Biochemist: An arginine beside a patch of exposed phenylalanines marks this site on a bacterial cold-shock domain (CSD) protein.

The target is MTEGQDGEQHDEVYTPPTLTGVVRKKAPERGFGFIKAGDGNDYFFHFTDLINGAHFEDLSEGAQLDFEVKREPEFGKAGAAQNVRYHRKADA

The starting minibinder, with two helices, is SIEEIIEFIRELQEILTKAIYRLFSQGDSNKRIISFYIEMIYDLEWLLELLEEELEEEEEEEQ

In silico complex, binder last:
Amino acid sequence: MTEGQDGEQHDEVYTPPTLTGVVRKKAPERGFGFIKAGDGNDYFFHFTDLINGAHFEDLSEGAQLDFEVKREPEFGKAGAAQNVRYHRKADA
Amino acid sequence: SIEEIIEFIRELQEILTKAIYRLFSQGDSNKRIISFYIEMIYDLEWLLELLEEELEEEEEEEQ
């Protein structure tokens, strides 16, 4: 009987949701911006959350980004993003 | 004034961001401290949103 080993499989694996959105606002001197995602919510990101060669200084409002949810949005409070990178449609 | 408080908070976010730039350039050993400062910046931005709403309400009440 191997039931004793199964208790971990339903609680210990967390895969952050991945979303796509556009830069809605950027605060250059304060090092962060907001992404308006396809789910209709805003997600805060910091320049240190950028990966895969994305540069904070090069991002403009409307730039499309993929990211993982670090914190879910709450009553009027934006969520938070992590692992933020340029959106890839298709290689070409 | 609300405007003065808003500017103070923005300055604080800039100070934290400068600290993050320095810590980030030092490599991965500072990840926890950097994460803590990012959370502070995030919470401060939400406070700014609340204060900016308060300022807008004052302007609307004066019309």
């Amino acid at each position: 009987m191997t039931e004793g080993q199964d208790g971990e499989q339903h609680d210990e694996v967390y895969t952050p949701p991945t979303l796509t959105g556009v830069v809605r606002k950027k605060a250059p001197e304060r090092g962060f911006g907001f992404i308006k995602a396809g789910d209709g919510n805003d997600y805060f990101f910091h320049f240190t959350d950028l990966i895969n060669g994305a540069h904070f200084e090069d991002l403009s409002e409307g730039a499309q980004l993929d990211f993982e949810v670090k914190r879910e949005p709450e009553f009027g409070k934006a969520g938070a993003a992590q692992n933020v990178r340029y959106h890839r449609k298709a290689d070409a | 004034s609300i405007e003065e408080i808003i500017e103070f908070i923005r300055e604080l976010q800039e100070i934290l961001t400068k600290a993050i730039y320095r810590l980030f350039s030092q490599g991965d050993s500072n990840k926890r401290i950097i994460s803590f400062y990012i959370e502070m910046i995030y919470d401060l931005e939400w406070l700014l949103e609340l204060l900016e709403e308060e300022l807008e309400e004052e302007e609307e009440e004066e019309q």

How should I read the changes?

Structural biologist: Every structure and binding effect here is computed, not measured. Changes are always in the binder, and the contact partners I name belong to the target. Each variant is compared with the current lead, initially the starting design.

Biochemist: What about tyrosine 21 to glutamate, isoleucine 34 to valine and tryptophan 46 to methionine?

Structural biologist: The tyrosine rests on Phe47 and the tryptophan on Lys77; the isoleucine has no steady partner. The variant is predicted to bind worse. Both contacts persist and methionine adds Phe34, but binder Tyr42 loses Arg71. The rings may cover these surfaces better.

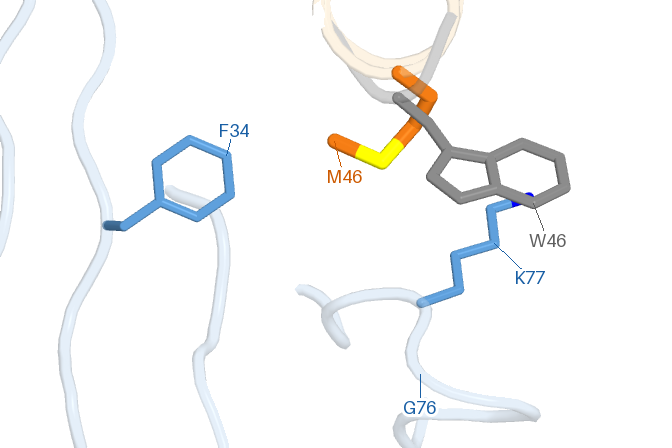
Tryptophan 46 to methionine near Phe34 and Lys77, with the old side chain gray, the new orange and target residues blue. Here and below, any dashes link polar atoms that lie close in one sampled model; the discussion ignores those that don't recur across predictions.

Biochemist: Tyrosine 21 to tryptophan, isoleucine 38 to threonine and glutamate 39 to proline?

Structural biologist: The originals meet Phe47, His46 and, through a salt bridge, Arg71. This underperforms in silico. The bridge goes and the binder shifts, loosening its first helix from Glu29 and Arg30. Proline may distort the second helix.

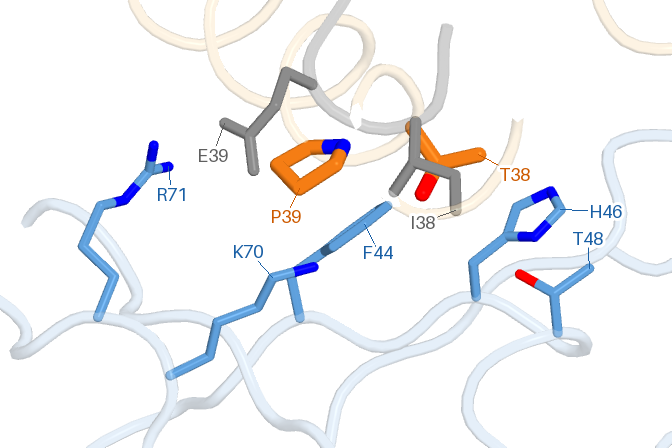
Isoleucine 38 to threonine and glutamate 39 to proline, near target His46 and Arg71.

Biochemist: Tyrosine 21 to aspartate, isoleucine 34 to valine and leucine 48 to arginine?

Structural biologist: The tyrosine covers Phe47, the isoleucine is free, and the leucine grazes Arg30. Predicted binding is far worse, with no reliable arrangement. Aspartate probably suits Phe47 poorly, and arginine may repel Arg30.

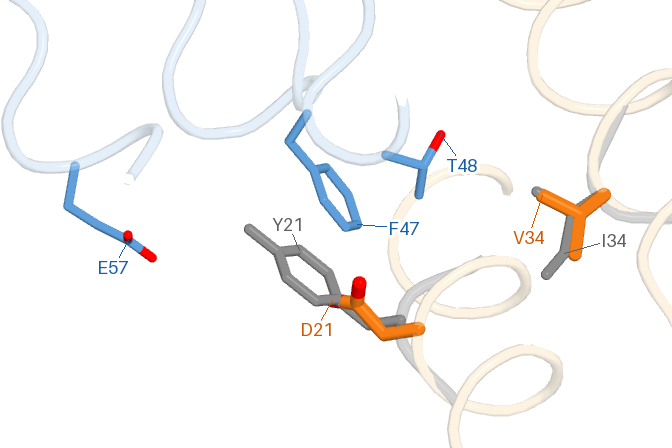
Tyrosine 21 to aspartate and isoleucine 34 to valine, overlaid on the lead's pose near target Phe47 and Thr48.

Biochemist: Tyrosine 21 to phenylalanine, tryptophan 46 to glutamine and leucine 48 to glutamine?

Structural biologist: They touch Phe47, Lys77 and, faintly, Arg30. The changes are predicted to impair binding. The binder's placement becomes uncertain, so contacts cannot explain why.

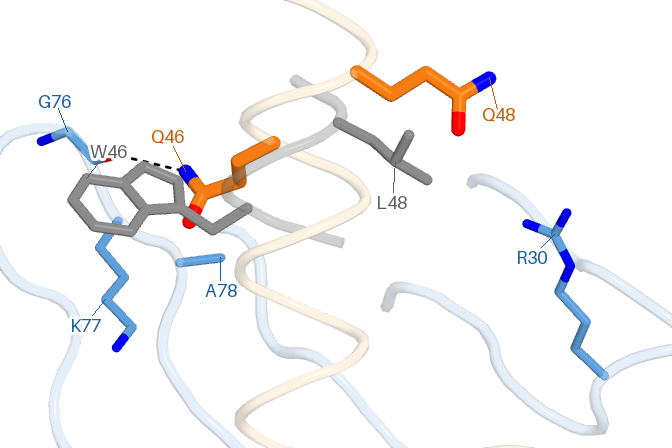
Tryptophan 46 and leucine 48 to glutamine, near target Arg30 and Lys77.

Biochemist: Phenylalanine 24 to tyrosine, isoleucine 34 to valine and glutamate 45 to glutamine?

Structural biologist: The phenylalanine meets Thr48, the isoleucine is free, and the glutamate bridges Lys25 and Arg30 while lying on Phe32 and Phe34. This is predicted to bind better and becomes the current lead. Tyrosine keeps Thr48, glutamine keeps both rings and hydrogen-bonds to Arg30, and binder Thr17 gains a hydrogen bond to His46. A neutral amide may be easier to bury against aromatics, though no change is isolated.

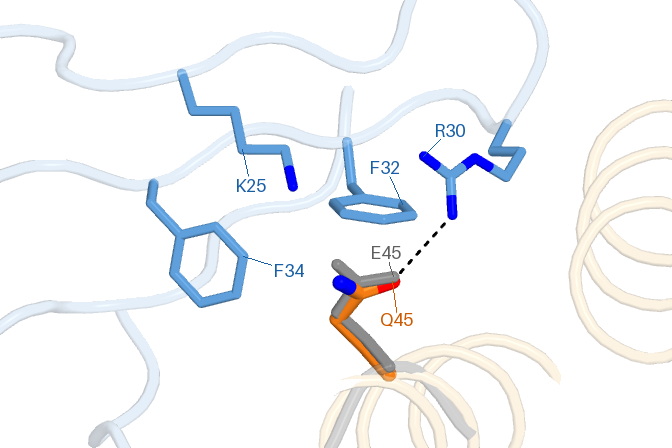
Glutamate 45 to glutamine, near target Lys25, Arg30, Phe32 and Phe34.

Biochemist: Arginine 10 to histidine, glutamine 13 to histidine and glutamate 14 to lysine?

Structural biologist: The first two lie against Arg30, the glutamine hydrogen-bonding to it, and the glutamate meets Glu29. The set is predicted to destabilize the complex. The Arg30 bond moves to binder His10, while the Glu29 contact and the bond to His46 disappear, perhaps outweighing small packing gains.

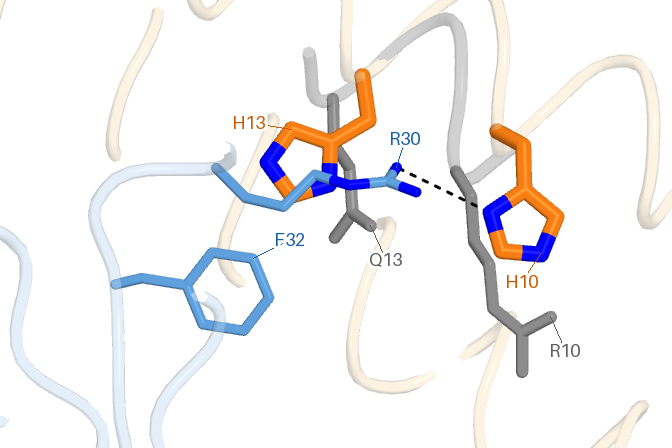
Glutamine 13 and arginine 10 to histidine, near target Arg30 and Phe32.

Biochemist: Isoleucine 20 to leucine, tyrosine 21 to histidine and isoleucine 41 to valine?

Structural biologist: The first two share Phe47, the first also touches His46, and the third covers Phe32 and Phe44. This greatly underperforms in silico, without a convincing placement. Thinner hydrophobic coverage is a plausible cause.

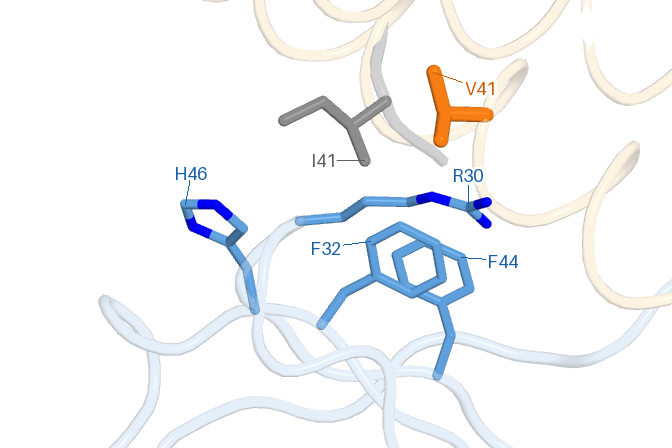
Isoleucine 41 to valine, near target Phe32 and Phe44.

Biochemist: Arginine 10 to threonine, isoleucine 38 to threonine and tyrosine 42 to isoleucine?

Structural biologist: The arginine meets Arg30 and the isoleucine His46. The tyrosine nestles among Phe44, Arg71, Lys77 and Gly79, hydrogen-bonding to the Ala78 backbone. The variant is predicted to bind far worse, and its position is unresolved. Isoleucine probably cannot fill the ring's place.

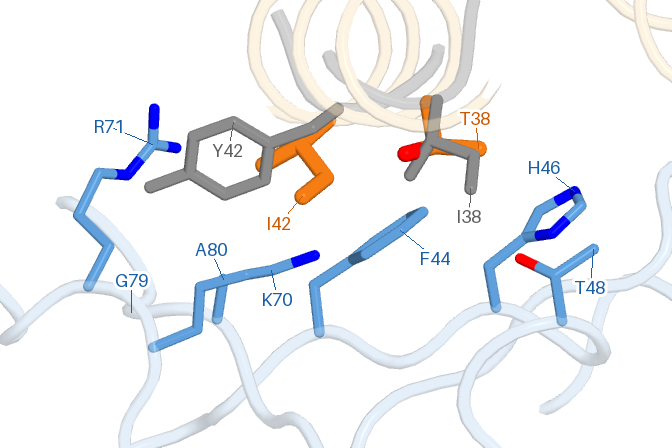
Tyrosine 42 to isoleucine and isoleucine 38 to threonine, near target Phe44 and His46.

Biochemist: Glutamate 14 to tyrosine, isoleucine 38 to phenylalanine and tyrosine 42 to aspartate?

Structural biologist: These contact Glu29, His46 and that same niche beside Phe44. The changes are predicted to impair binding severely, leaving no trustworthy geometry. Aspartate may leave the niche empty, while phenylalanine may crowd His46.

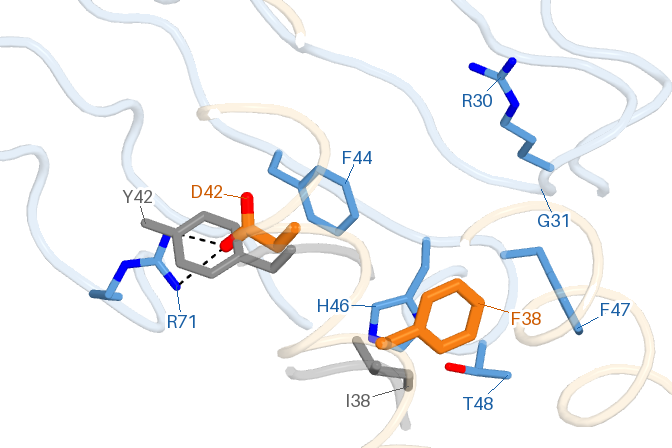
Tyrosine 42 to aspartate and isoleucine 38 to phenylalanine, near target Phe44, His46 and Arg71.

Biochemist: Isoleucine 38 to phenylalanine, glutamate 39 to arginine and isoleucine 41 to valine?

Structural biologist: The isoleucines cover His46, Phe32 and Phe44, and the glutamate pairs with Arg71. The complex is predicted to be strongly destabilized, with no clear fit. Mismatched sizes and repulsion from Arg71 could both contribute.

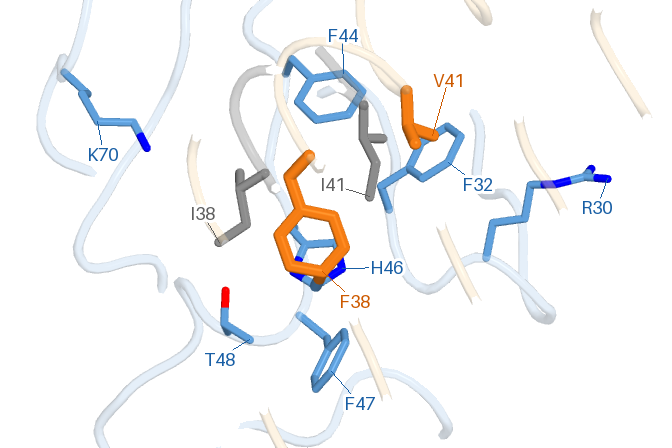
Isoleucine 38 to phenylalanine and isoleucine 41 to valine, near target Phe32, Phe44 and His46.

Biochemist: Arginine 10 to lysine, tyrosine 21 to glutamine and aspartate 43 to tyrosine?

Structural biologist: Their partners are Arg30, Phe47 and, by salt bridge, Lys77. Predicted binding is about the same, so the lead stays. The first two contacts survive, the bridge goes, and binder Trp46 gains a hydrogen bond to the Gly76 backbone, possibly compensating.

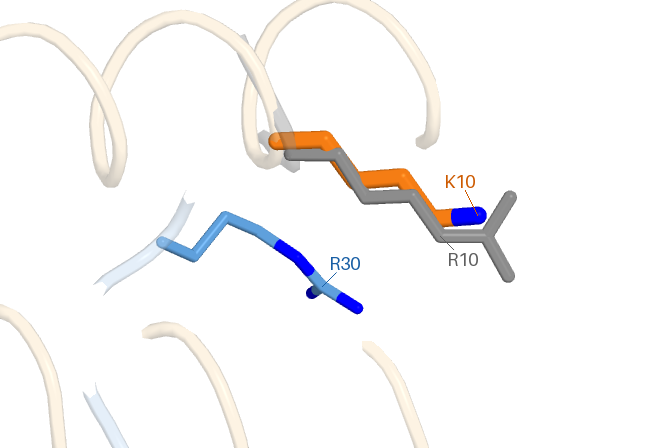
Arginine 10 to lysine, beside target Arg30.

Biochemist: Threonine 17 to glutamine, glutamate 39 to glutamine and glutamate 49 to isoleucine?

Structural biologist: The threonine touches Arg30 and bonds to His46; the glutamates respectively bridge Arg71 and brush Phe34. This underperforms in silico. Binder Gln17 adds Gly31 and Phe47, the bridge becomes a hydrogen bond, and isoleucine finds no partner. These contacts offer no clear explanation.

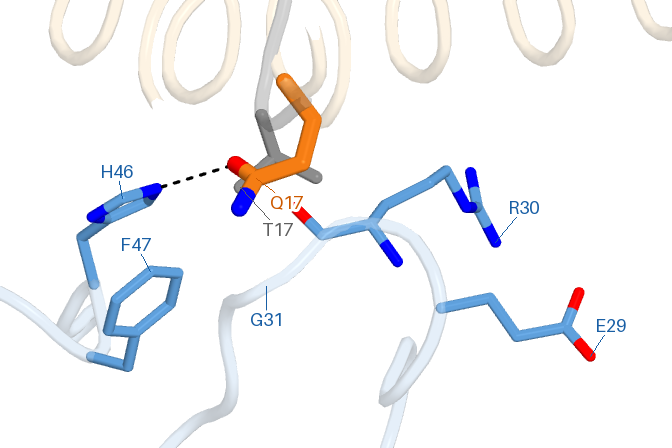
Threonine 17 to glutamine, near target Arg30, Gly31, His46 and Phe47.

Biochemist: Arginine 10 to lysine, threonine 17 to asparagine and tyrosine 42 to tryptophan?

Structural biologist: The first two touch Arg30, threonine also bonds to His46, and tyrosine fills the Phe44 niche. The variant roughly ties in silico and is not kept. Those contacts persist and tryptophan adds Ala80, suggesting the niche accepts another large aromatic.

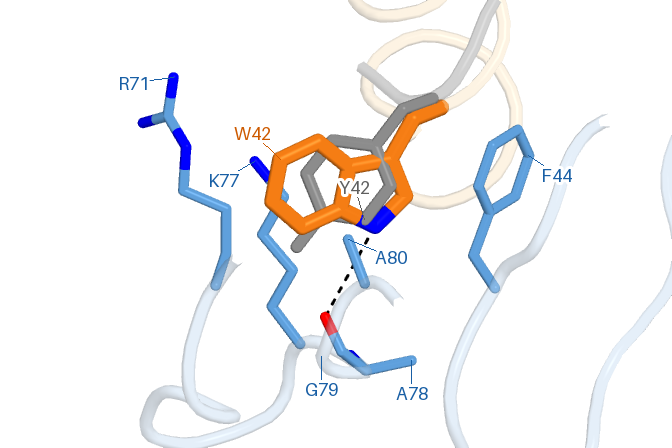
Tyrosine 42 to tryptophan, near target Phe44, Ala78 and Ala80.

Biochemist: Tyrosine 21 to tryptophan, tyrosine 42 to tryptophan and leucine 48 to glutamine?

Structural biologist: The originals meet Phe47, the niche and, marginally, Arg30. This is predicted to bind worse. Yet both tryptophans hold their sites, and hydrogen bonds form to Arg30 and Gly76, so the contacts do not account for it.

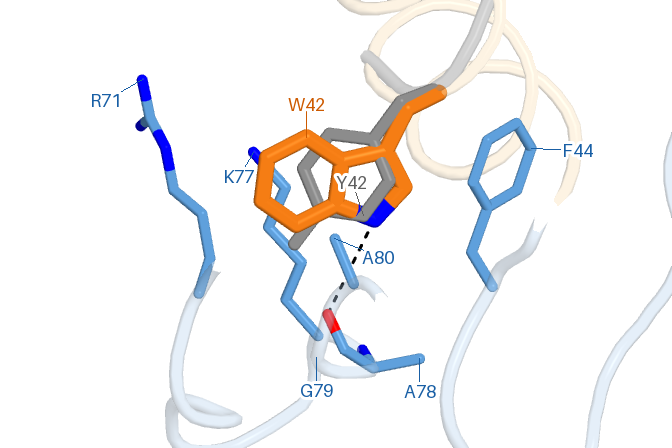
Tyrosine 42 to tryptophan, near target Phe44, Arg71 and Lys77.

Biochemist: Glutamine 13 to histidine, tryptophan 46 to tyrosine and glutamate 49 to methionine?

Structural biologist: The glutamine bonds to Arg30, the tryptophan leans on Lys77, and the glutamate skims Phe34. Binding is predicted to be greatly impaired, with no dependable placement. Weakening the Arg30 and Lys77 contacts together might be responsible.

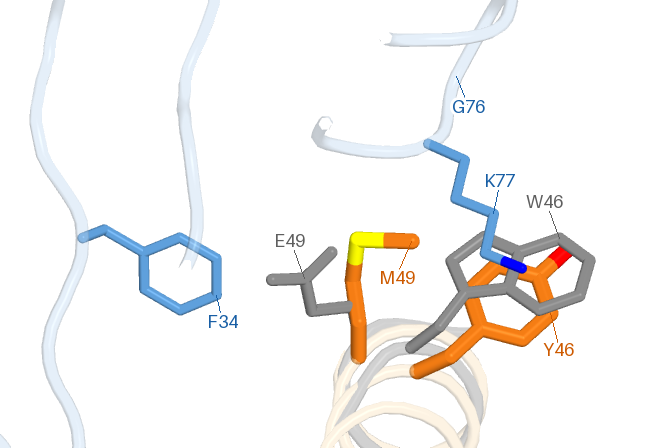
Tryptophan 46 to tyrosine and glutamate 49 to methionine, overlaid on the lead's pose near target Phe34 and Lys77.

Biochemist: Threonine 17 to asparagine, isoleucine 38 to valine and glutamate 58 to methionine?

Structural biologist: The threonine meets Arg30 and His46, the isoleucine His46, and the glutamate nothing consistently. This is predicted to bind far better and becomes the current lead. Those contacts remain, asparagine adds a hydrogen bond to the Glu29 backbone, and methionine stays free. Binder Tyr24 gains Phe47, and binder Val34 reaches Thr48. Asparagine also appeared in a tie, so perhaps the smaller valine lets it seat more closely, but credit cannot be divided.

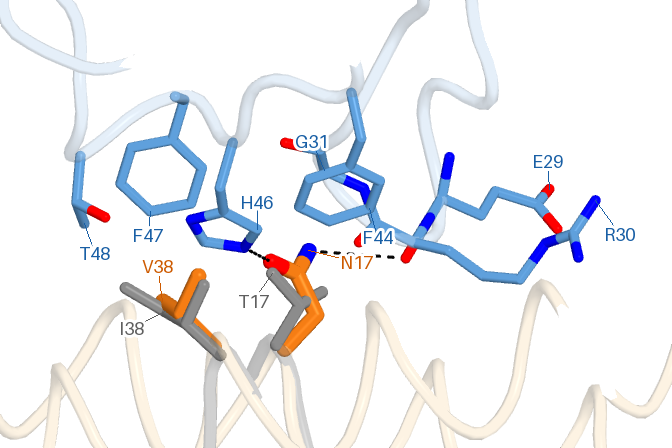
Threonine 17 to asparagine and isoleucine 38 to valine, near target Glu29, Arg30 and His46.

Biochemist: Tyrosine 21 to glutamate, aspartate 43 to histidine and glutamine 45 to histidine?

Structural biologist: The tyrosine covers Phe47, the aspartate bridges Lys77, and the glutamine bonds to Arg30 over Phe32 and Phe34. The changes are predicted to destabilize the complex. Packing on those rings survives, but both polar links vanish and contacts with the Gly76 to Ala80 stretch thin out, which may explain it.

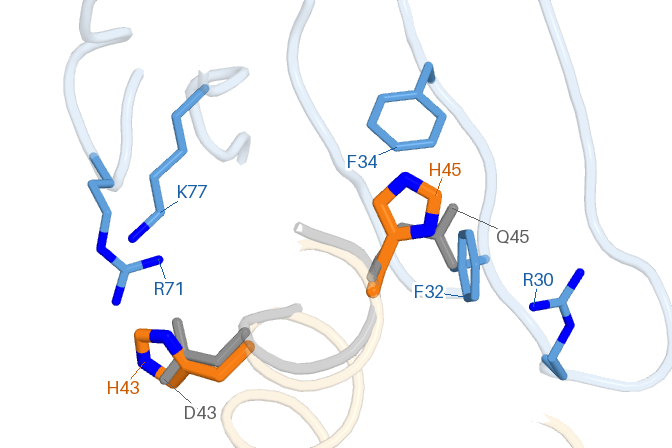
Glutamine 45 and aspartate 43 to histidine, near target Arg30, Phe32 and Lys77.

Biochemist: Isoleucine 20 to valine, tyrosine 24 to phenylalanine and glutamate 39 to asparagine?

Structural biologist: The isoleucine touches His46, the tyrosine Phe47 and Thr48, and the glutamate bridges Arg71. Predicted binding hardly moves, and the lead stays. Packing holds and valine adds Phe47, while asparagine scarcely reaches Arg71, suggesting that bridge is dispensable.

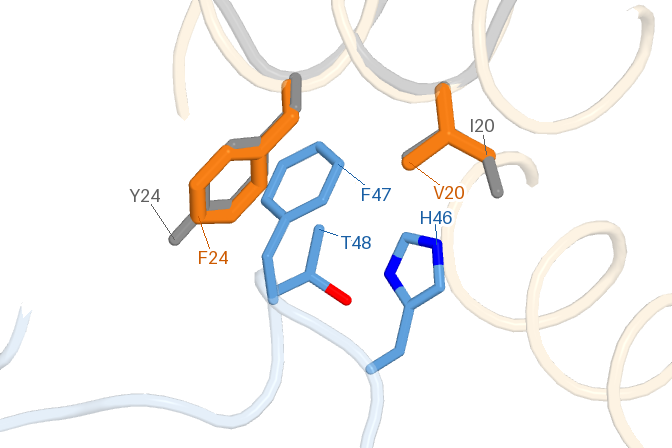
Isoleucine 20 to valine and tyrosine 24 to phenylalanine, near target His46, Phe47 and Thr48.

Biochemist: Asparagine 17 to methionine, valine 34 to histidine and tryptophan 46 to glutamate?

Structural biologist: The asparagine bonds to Glu29 and His46, the valine meets Thr48, and the tryptophan covers Gly76 and Lys77. This underperforms heavily in silico, with no credible arrangement. Losing the amide's hydrogen bonds and the ring's packing probably contributes.

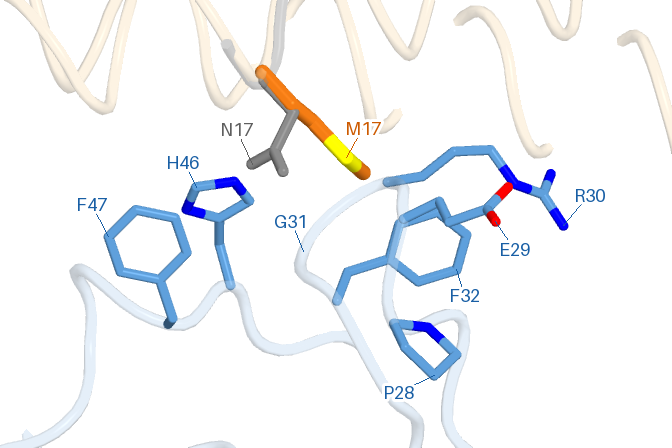
Asparagine 17 to methionine, overlaid on the lead's pose near target Glu29, Arg30 and His46.

Biochemist: Which design comes out best overall?

Structural biologist: The binder carrying Asn17, Tyr24, Val34, Val38, Gln45 and Met58, which has a confidently modelled interface and is predicted to bind far better than the start.

Its sequence is SIEEIIEFIRELQEILNKAIYRLYSQGDSNKRIVSFYVEMIYDLQWLLELLEEELEEMEEEEQ

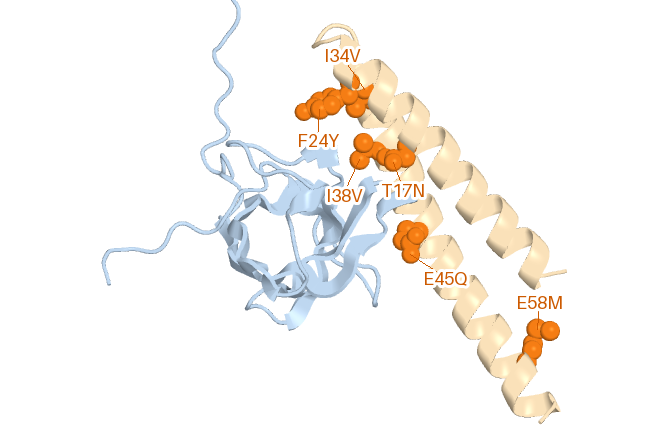
The final complex, with the target pale blue, the binder pale orange and side chains differing from the start as orange spheres.

Biochemist: So what does this target want?

Structural biologist: Because changes come in groups, each preference is an inference. The predictions favor covering the target's aromatic patch with aliphatic side chains at binder positions 20, 38 and 41, particularly valine at 38 and isoleucine at 41. They favor tyrosine or tryptophan at 42 beside Phe44, tryptophan at 46 against Lys77, and an aromatic at 24 over Phe47 and Thr48. Around Arg30, they favor neutral, hydrogen-bonding amides at binder positions 13, 17 and 45.

The salt bridges from binder positions 39 and 43 look negotiable. The predictions argue against acids or tryptophan at 21, phenylalanine or threonine at 38, proline or arginine at 39, and shrinking the side chains at 41, 42 or 46.